The starting design was an antibody Fv modelled against small ribosomal subunit protein bS6 from Veillonellaceae. Every structure and binding outcome described here was predicted by computation, not measured.

Target sequence: MNKYEVMFIVKVSDEEAIKSAGKLVQDTIVKNGGTVEKVDEWGRRQLAYEVKKQTEGYYFVIDFTMKPENIKELDRVIKIRESIIRHIIVKQDD

Starting design: VH: QVQLVQSGAEVKKPGASVKVSCKASGYTSTFEYIHWVRQAPGQGLEWMGYIRVKSGKTKYHQNFKDRVTMTRDTSISTAYMELSRLRSDDTAVYYCARWAIDPRNLEPEIYWGQGTTVTVSS VL: DIVMSQSPSSLSASVGDRVTITCKSSQSIENTQAFNNFLAWYQQKPGKSPKLLIYWASTLYSGVPDRFSGSGSGTDFTLTISSLQPEDFATYYCQQSDDYVTFGQGTKLEIK

The predicted pose of the binder on its target:
């Protein structure tokens, strides 16, 4: 089990769509044997440039633990979600 | 634009220490690592370790663990690598490399310094 | 340490050729797509610092020409240059960060 942080940007839309994207990531972590430690919402922010026709996005930061071999599946699930326009996973040191 | 500028070339005798600096200019990120990598003449790249800029936590390759110290001074955006008990086979170019994430677009930013030549000879 | 074995150690090719360099790890690089746990490819010209080409095995770094591509997973990874240019003569390194950081021994590419 390693400590990770995932940062991701959701298209700005209605609150339920934003919540659904945040829930998807959390559920995927748990489904793959991980534990969500903290969910931090940075909210709406301007993008450095237009991404998928968006000039702003809704930012999430989630701290979690998971086995390193399961990170690829989390990455895959996030990549195919149209409402998530960017993401990055960072391994934390303990 | 981010640049990493390293301190100048050094000539040392066996048994001495060397401290190489790596100064970053430009934007500071919350997920920032400074790696140190060396390259002996005609040889490949050898990873020495990293320092995480925010926390000051370090991770050293086992080959250097007892001789290397990596530090940083966040007030001047500068990282340091000090290698003690120098030997002739420590003669190399020493690089710093910044691994960071631009929070505005969540894209990697990976930059290398120009390198610092350290020559260890009697 | 995970040992990264590159092949070939050197090669000569002509402008316009398709070039393939391989990198094999001593154990499976677990499928971490974490920023600081990836498989990367670097280019280094004489007297210069390395330049990142590819990260996460196949993602092209910003500003790198699209004639460079990466592929592979597990223990077998490949860098491909689809149409070799004169500025591509250099030494190429693979690098993993799954367990500490290790580099391959390098592949020297010479242009005929």
């Amino acid at each position: 089990m390693n400590k990770y942080e995932v940062m991701f940007i959701v298209k700005v839309s209605d609150e339920e769509a934003i919540k659904s994207a945040g829930k998807l990531v959390q559920d995927t972590i748990v489904k793959n044997g991980g534990t969500v430690e903290k969910v931090d919402e940075w909210g709406r922010r301007q993008l450095a440039y237009e991404v998928k026709k968006q000039t702003e996005g809704y930012y999430f930061v989630i701290d979690f633990t998971m086995k390193p071999e399961n990170i690829k599946e989390l990455d895959r699930v996030i990549k195919i979600r149209e409402s998530i326009i960017r993401h990055i996973i960072v391994k934390q040191d303990d | 634009q981010v640049q990493l500028v390293q301190s100048g070339a050094e000539v040392k005798k066996p048994g001495a220490s060397v401290k190489v600096s790596c100064k970053a200019s430009g934007y500071t990120s919350t997920f920032e690592y400074i790696h140190w990598v060396r390259q002996a003449p005609g040889q490949g790249l050898e990873w020495m370790g990293y320092i995480r800029v925010k926390s000051g936590k370090t991770k050293y390759h086992q080959n250097f663990k007892d001789r290397v110290t990596m530090t940083r001074d966040t007030s001047i955006s500068t990282a340091y690598m000090e290698l003690s008990r120098l030997r002739s086979d420590d003669t190399a170019v020493y690089y710093c490399a910044r691994w960071a994430i631009d929070p505005r677009n969540l894209e990697p930013e990976i930059y290398w310094g120009q390198g610092t030549t350290v020559t260890v000879s009697s | 340490d995970i040992v990264m074995s590159q092949s070939p150690s050197s090669l000569s090719a002509s402008v316009g050729d398709r070039v393939t360099i391989t990198c094999k790890s001593s154990q499976s690089i677990e499928n971490t797509q974490a920023f600081n746990n990836f498989l990367a490819w670097y280019q280094q010209k004489p007297g210069k610092s390395p330049k990142l080409l590819i990260y996460w095995a196949s993602t092209l770094y910003s500003g790198v020409p699209d004639r460079f591509s990466g592929s592979g997973s597990g223990t077998d990874f490949t860098l491909t240059i689809s149409s070799l240019q004169p500025e591509d003569f250099a030494t190429y390194y693979c690098q993993q960060s799954d367990d500490y950081v290790t580099f391959g021994q390098g592949t020297k590419l010479e242009i005929k």

Residues were numbered sequentially along each chain, not by an antibody scheme. CDR-H3 lay across the target's strands and an adjoining loop. Heavy-chain Leu106 rested on target Met7, Phe8 and Ile9, heavy-chain Arg104 and Asn105 met the loop around target Ala48, and heavy-chain Glu107 formed a salt bridge with target Arg86. Heavy-chain Ile101 and Pro108 and light-chain Phe35 and Trp56 clustered around target Ile88, while CDR-L1 hydrogen-bonded to the backbone of target Ile89 and Lys91.

## Variant 1

Heavy-chain p.Phe31Tyr gave a predicted gain, and this variant became the incumbent, the best design so far. The ring kept its packing against target Glu5, Met7 and Val90, and the tyrosine added hydrogen bonds to target Glu5 and Gln92. Its hydroxyl probably suited the polar rim of this hydrophobic patch.

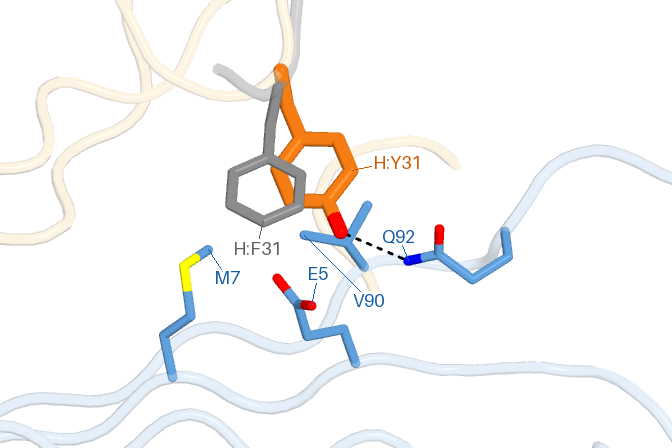
Heavy-chain p.Phe31Tyr, with the old side chain in gray, the new one in orange, and target Glu5, Met7, Val90 and Gln92 in blue. In every panel, a dashed line is a polar contact in that particular model; only those that persist from model to model count as bonds in the text.

## Variant 2

Predicted binding was reduced by heavy-chain p.Ser29Leu + p.Pro108Leu. Neither residue at heavy-chain position 29 made steady contact with the target. Proline had packed against target Ile88, which leucine only grazed. That loss may have outweighed new packing elsewhere, although the mutations were not separated.

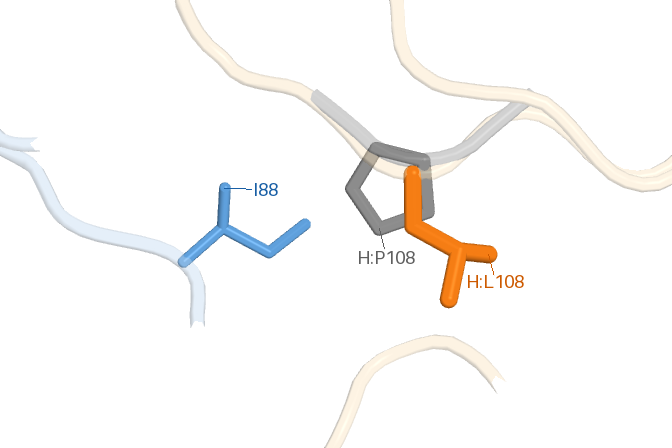
Heavy-chain p.Pro108Leu beside target Ile88.

## Variant 3

With heavy-chain p.Arg104Gln + light-chain p.Ala34Ser, predicted affinity was higher, and both mutations entered the incumbent. Glutamine retained arginine's packing against target Ala48 and its main-chain hydrogen bond to target Tyr59. It also reached target Leu47 and bonded to the backbone of target Gln46, suggesting that the shorter amide fitted this loop well.

Serine largely gave up alanine's contact with target Ile89, but nearby light-chain Thr32 settled against target Lys72 and Asp75, and light-chain Gln33 traded packing for a main-chain bond to that aspartate. Heavy-chain Tyr50 lost its bond to target Asp93. Neither mutation could be credited alone.

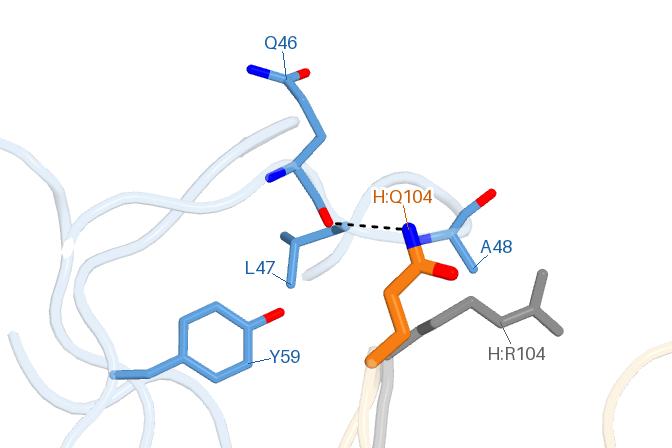
Heavy-chain p.Arg104Gln with target Gln46, Leu47, Ala48 and Tyr59.

## Variant 4

Heavy-chain p.Arg52Lys + light-chain p.Thr32Ile left predicted binding essentially unchanged, and the incumbent stayed. Lysine preserved the salt bridge to target Asp93, and isoleucine, β-branched like threonine, still lay against target Lys72 and Asp75. A new salt bridge between heavy-chain Lys57 and target Asp94 brought no evident net benefit.

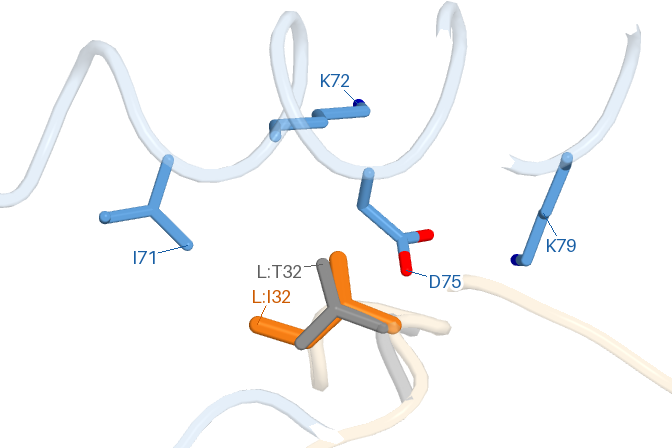
Light-chain p.Thr32Ile with target Ile71, Lys72, Asp75 and Lys79.

## Variant 5

A large predicted loss followed heavy-chain p.Gln104Arg + heavy-chain p.Pro108Leu + light-chain p.Thr32Asn. Returning to arginine removed the bond to target Gln46 and the packing against target Leu47. Leucine did not maintain proline's contact with target Ile88, and asparagine disengaged from target Lys72 and Asp75. Any of these three sites could have contributed.

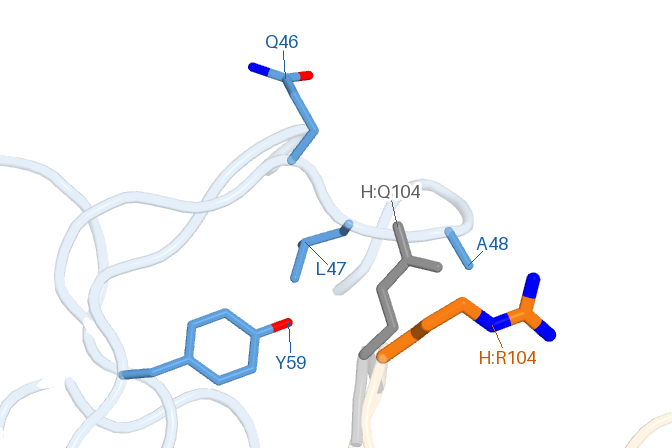
Heavy-chain p.Gln104Arg with target Gln46, Leu47, Ala48 and Tyr59.

## Variant 6

On its own, heavy-chain p.Arg52Lys left predicted affinity about the same and was not retained. Both side chains formed a salt bridge from CDR-H2 to target Asp93, so either positive group appeared adequate beside the target's acidic tail.

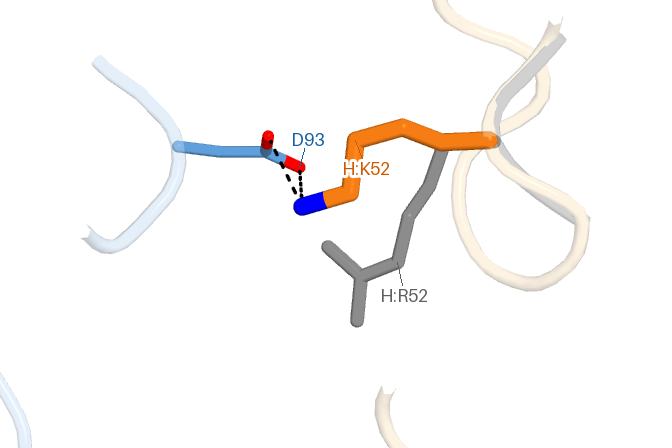
Heavy-chain p.Arg52Lys beside target Asp93.

## Variant 7

Predicted affinity was much lower with heavy-chain p.Tyr31Ile + heavy-chain p.Asn105Ser + light-chain p.Trp56Asn. Isoleucine still reached target Val90 but lost tyrosine's contacts with target Glu5 and Met7. Serine lacked asparagine's hydrogen bonds to target Ala48 and Arg86, and light-chain position 56 no longer met target Ile88. Each replacement was smaller, which probably left the interface underfilled.

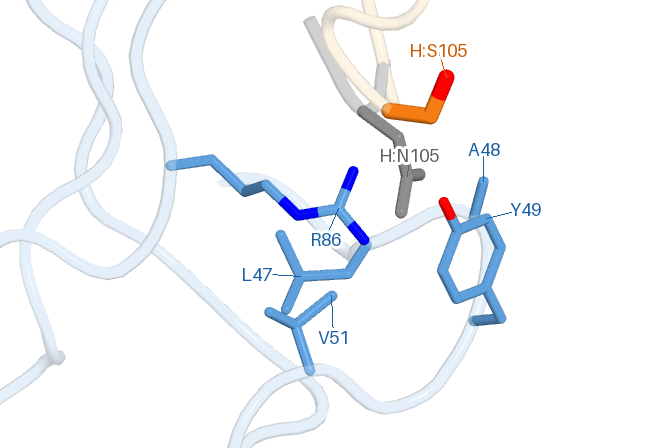
Heavy-chain p.Asn105Ser with target Leu47, Ala48, Tyr49, Val51 and Arg86.

## Variant 8

Heavy-chain p.Gln104Leu + light-chain p.Thr32Arg sharply reduced predicted binding. Leucine kept the contacts with target Ala48 and Tyr59, but it had no amide to bond with target Gln46 and also lost target Leu47. Arginine abandoned threonine's packing against target Lys72 and Asp75, perhaps because a long cation was poorly suited to a helix bearing lysines.

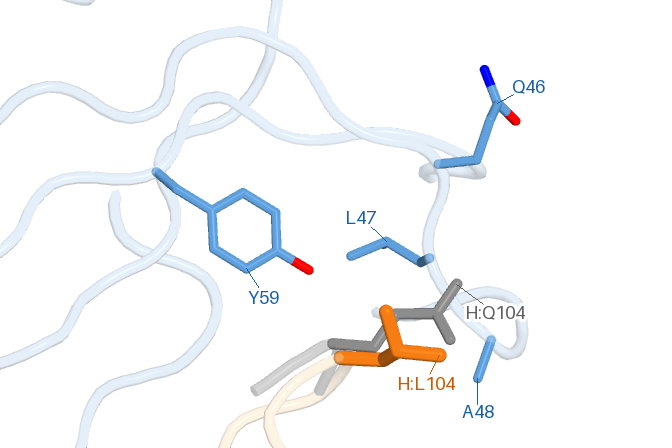
Heavy-chain p.Gln104Leu with target Gln46, Leu47, Ala48 and Tyr59.

## Variant 9

The combination heavy-chain p.Tyr33Asn + heavy-chain p.Leu106Met + light-chain p.Trp56Asn produced a large predicted loss. The tyrosine's hydrogen bond to target Asp93 and the tryptophan's packing against target Ile88 both disappeared, and heavy-chain Gln104 lost its hold on target Gln46 and Leu47. Methionine kept leucine's contacts and added target Tyr59, so removal of the aromatic residues seemed the likelier cause, though it was not isolated.

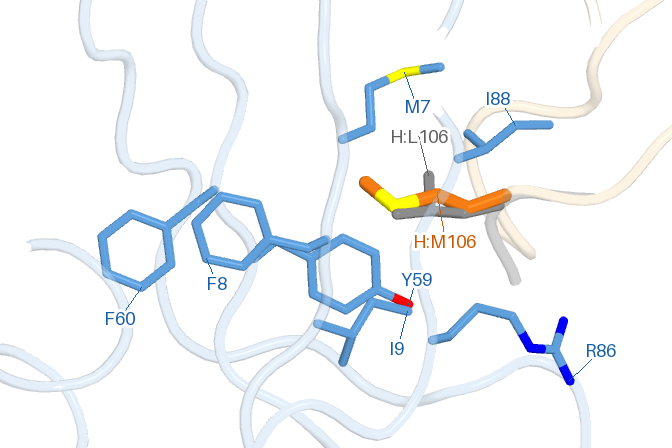
Heavy-chain p.Leu106Met with target Met7, Phe8, Ile9, Tyr59, Phe60, Arg86 and Ile88.

## Variant 10

Predicted binding was effectively unchanged by heavy-chain p.Glu32Ile, and the incumbent remained. Neither side chain at this CDR-H1 position engaged the target steadily, which may explain why the charge was dispensable. New packing between heavy-chain Pro103 and target Trp42 made no clear difference.

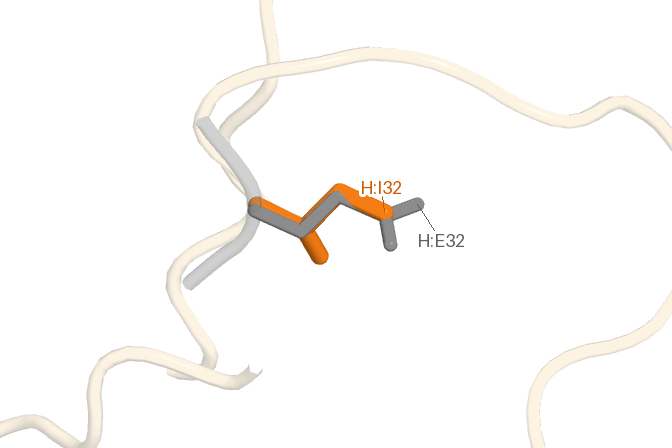
Heavy-chain p.Glu32Ile, with no target residue near enough to be drawn.

## Variant 11

The single mutation heavy-chain p.Asn105Phe made predicted affinity much lower. Asparagine had bonded to the backbone of target Ala48 and, through its own main chain, to target Arg86. Phenylalanine spread over target Leu47, Ala48, Tyr49 and Val51 but made neither bond, and heavy-chain Glu107 lost its hydrogen bond and packing with target Tyr49. Broader hydrophobic contact apparently could not replace this polar network.

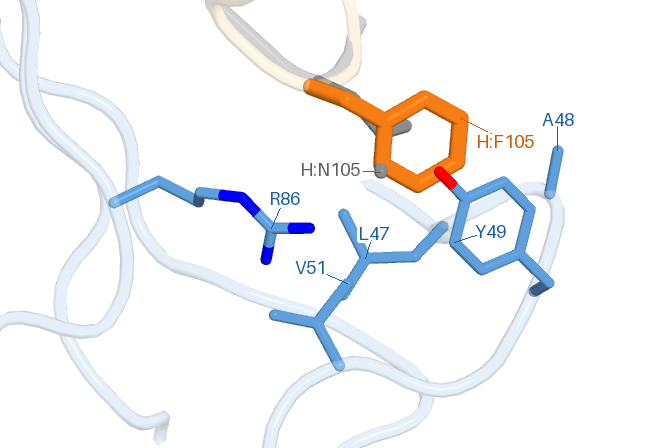
Heavy-chain p.Asn105Phe with target Leu47, Ala48, Tyr49, Val51 and Arg86.

## Variant 12

Heavy-chain p.Arg52Tyr + p.Gln104Ile resulted in a predicted loss. Uncharged tyrosine could not sustain the salt bridge to target Asp93. Isoleucine preserved packing against target Leu47 and Ala48 but not the bond to target Gln46, and CDR-L1 lost contacts with target Lys72 and Asp75. The missing polar interactions plausibly outweighed the contacts gained elsewhere.

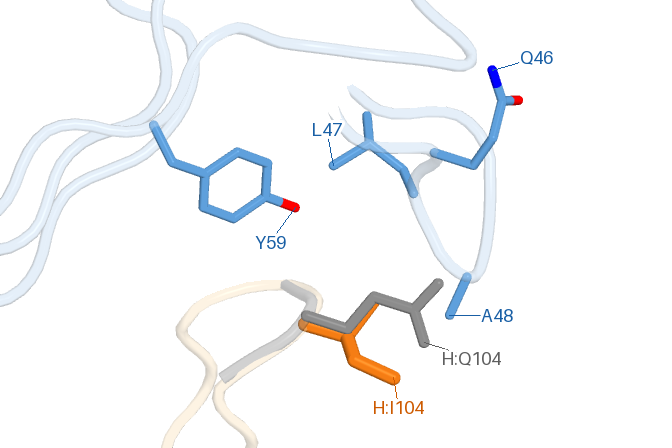
Heavy-chain p.Gln104Ile with target Gln46, Leu47, Ala48 and Tyr59.

## Variant 13

With heavy-chain p.Asn105Tyr + light-chain p.Asn36Tyr, predicted binding was greatly reduced. The heavy-chain tyrosine still lay against target Ala48 and Tyr49, and the light-chain tyrosine against target Lys91. However, the hydrogen bonds to target Ala48, Arg86 and Lys91 were gone. The bulky rings probably could not reproduce the close approach of small amides to the target backbone.

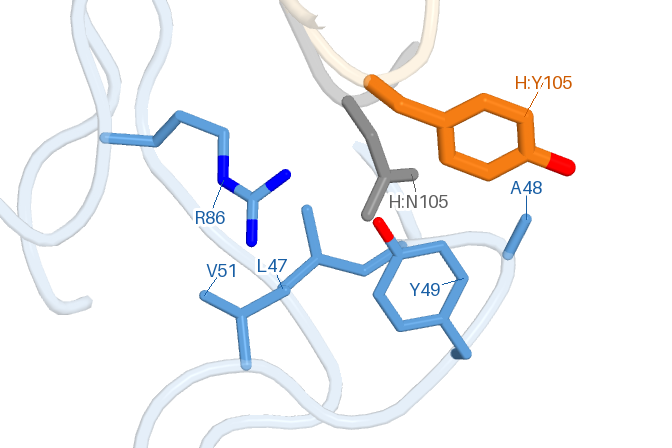
Heavy-chain p.Asn105Tyr with target Leu47, Ala48, Tyr49, Val51 and Arg86.

## Variant 14

Predicted affinity was lower for heavy-chain p.Tyr31Phe + p.Lys57Tyr. Phenylalanine packed as before but lost the hydrogen bond to target Glu5, consistent with the hydroxyl's value in variant 1. Heavy-chain Tyr57 touched target Asp94 as well as Asp93, yet it replaced a positive charge beside these acids, which may also have been costly.

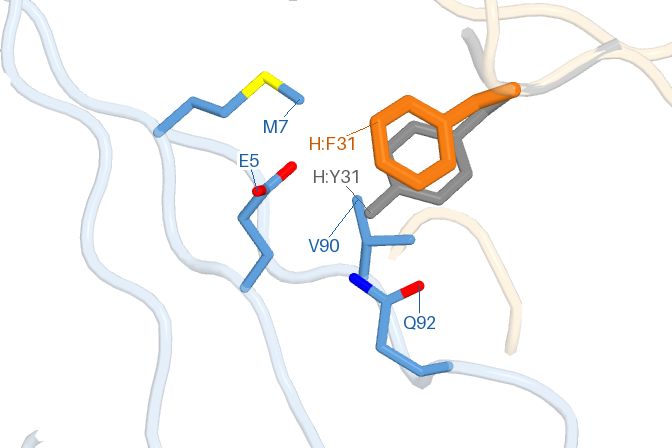
Heavy-chain p.Tyr31Phe with target Glu5, Met7, Val90 and Gln92.

## Variant 15

Heavy-chain p.Pro108Ala + light-chain p.Asp99Ser led to a large predicted loss. Alanine lost proline's packing against target Ile88, whereas serine gave up only a marginal contact with target Lys91. CDR-L1 also lost contacts with target Lys72 and Asp75. Proline may have both covered the hydrophobic surface and stiffened CDR-H3, but its share of the effect remained uncertain.

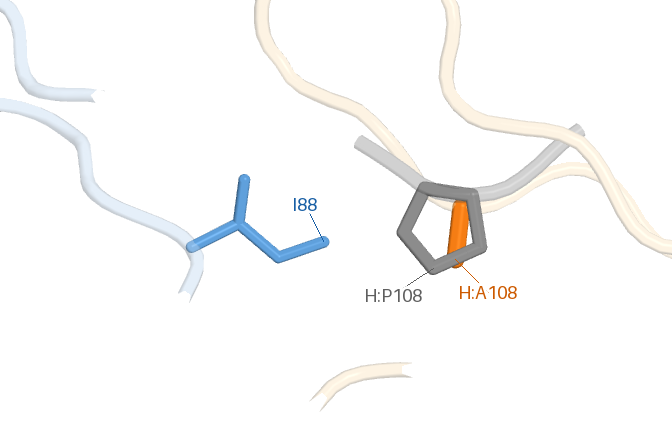
Heavy-chain p.Pro108Ala beside target Ile88.

## Variant 16

Neither a clear predicted gain nor a loss came from heavy-chain p.Glu32Pro + light-chain p.Thr32Tyr, so neither mutation was kept. Proline, like glutamate, had no stable target partner. Tyrosine retained threonine's contact with target Asp75 and exchanged target Lys72 for Ile71 and Ile89, apparently an even trade.

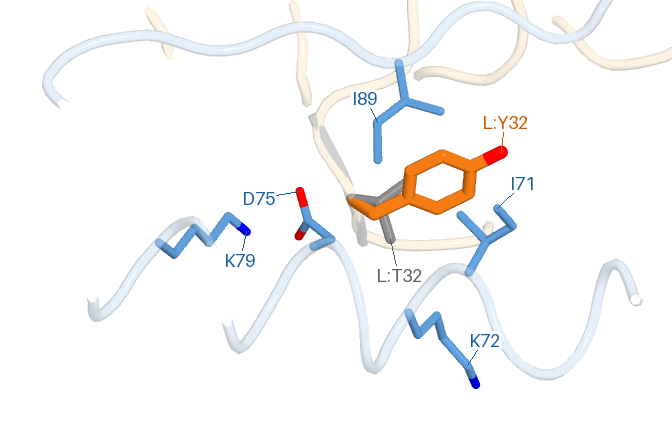
Light-chain p.Thr32Tyr with target Ile71, Lys72, Asp75, Lys79 and Ile89.

## Variant 17

Predicted binding was improved by heavy-chain p.Leu106Ile + light-chain p.Asn31Val + light-chain p.Thr32Ile, and this variant became the incumbent. Heavy-chain Ile106 kept target Met7 and Ile9, released Phe8 and gained Tyr59, Arg86 and Ile88, while heavy-chain Ile101 also reached target Met7. Light-chain Val31 lost asparagine's main-chain bond to target Lys79, and light-chain Ile32 packed as threonine had.

Because the last of these mutations had appeared neutral in variant 4, a better fit of heavy-chain Ile106 against the strands was a plausible explanation, although no variant tested it alone.

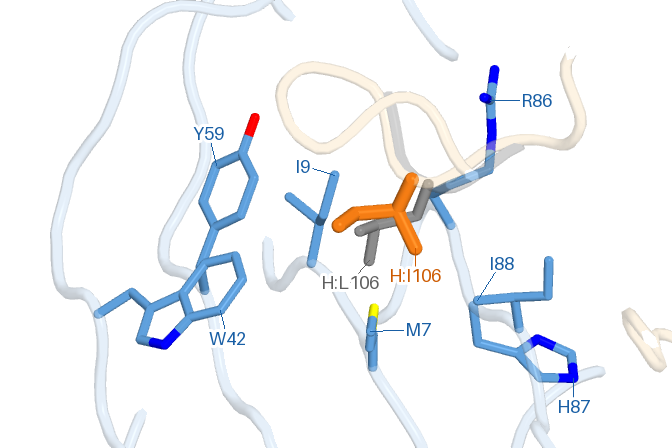
Heavy-chain p.Leu106Ile with target Met7, Ile9, Trp42, Tyr59, Arg86, His87 and Ile88.

## Variant 18

Light-chain p.Trp56Met lowered predicted affinity. Methionine still packed against target Ile88, so the direct contact did not explain the result. Other contacts shifted in both directions, with losses including the bonds from heavy-chain Tyr33 to target Asp93 and from light-chain Gln33 to the backbone of target His87. The rigid indole may have helped to position neighbouring loops.

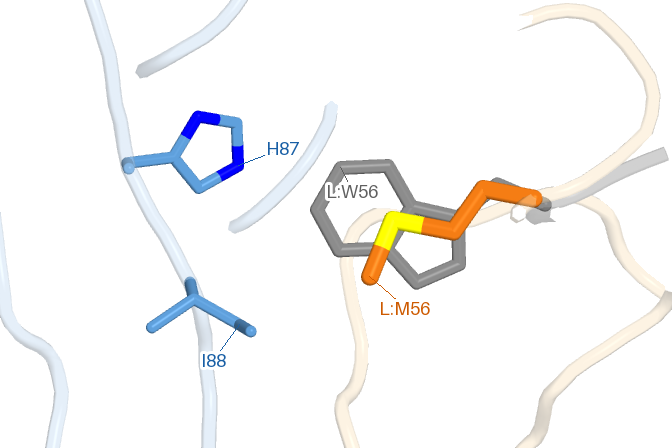
Light-chain p.Trp56Met with target His87 and Ile88.

## The final design

Variant 17 was the best design overall, with a large predicted gain over the start and a confidently modelled interface. It carried heavy-chain p.Phe31Tyr + p.Arg104Gln + p.Leu106Ile and light-chain p.Asn31Val + p.Thr32Ile + p.Ala34Ser.

Final design: VH: QVQLVQSGAEVKKPGASVKVSCKASGYTSTYEYIHWVRQAPGQGLEWMGYIRVKSGKTKYHQNFKDRVTMTRDTSISTAYMELSRLRSDDTAVYYCARWAIDPQNIEPEIYWGQGTTVTVSS VL: DIVMSQSPSSLSASVGDRVTITCKSSQSIEVIQSFNNFLAWYQQKPGKSPKLLIYWASTLYSGVPDRFSGSGSGTDFTLTISSLQPEDFATYYCQQSDDYVTFGQGTKLEIK

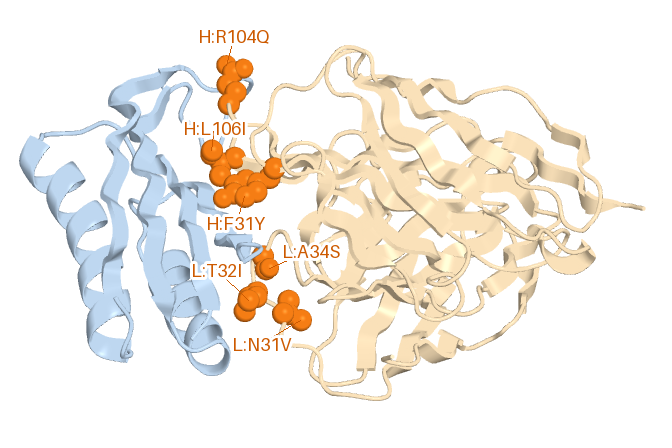
The whole final complex, with the target in pale blue, the binder in pale orange and side chains that differ from the start as orange spheres.

## What the predictions favored

The predictions favored a hydrophobic core on the target's strands, bordered by well-placed hydrogen bonds. In the core, heavy-chain Ile101 and Ile106 covered target Met7 and Ile88, and heavy-chain Pro108 and light-chain Phe35 and Trp56 closed around the latter. Branched aliphatic side chains and rigid rings appeared to suit this surface.

At the border, the favored residues were a tyrosine at heavy-chain position 31, to bond with target Glu5 and Gln92, and amides at heavy-chain positions 104 and 105 and light-chain position 36, to bond with the target backbone. Heavy-chain Glu107 paired with target Arg86 but was never varied. The target's acidic tail was met by heavy-chain Tyr33 and positive residues in CDR-H2, where arginine and lysine served equally at heavy-chain position 52. Heavy-chain position 32 was permissive, and light-chain position 32 accommodated threonine, isoleucine or tyrosine against the target helix.

The predictions argued most directly against phenylalanine in place of heavy-chain Asn105 or Tyr31, and methionine in place of light-chain Trp56. Variants with several mutations also suggested keeping heavy-chain Gln104 and Pro108 and avoiding asparagine or arginine at light-chain position 32. At the polar border, the models did not favor added bulk that came at the cost of hydrogen bonds to the target backbone.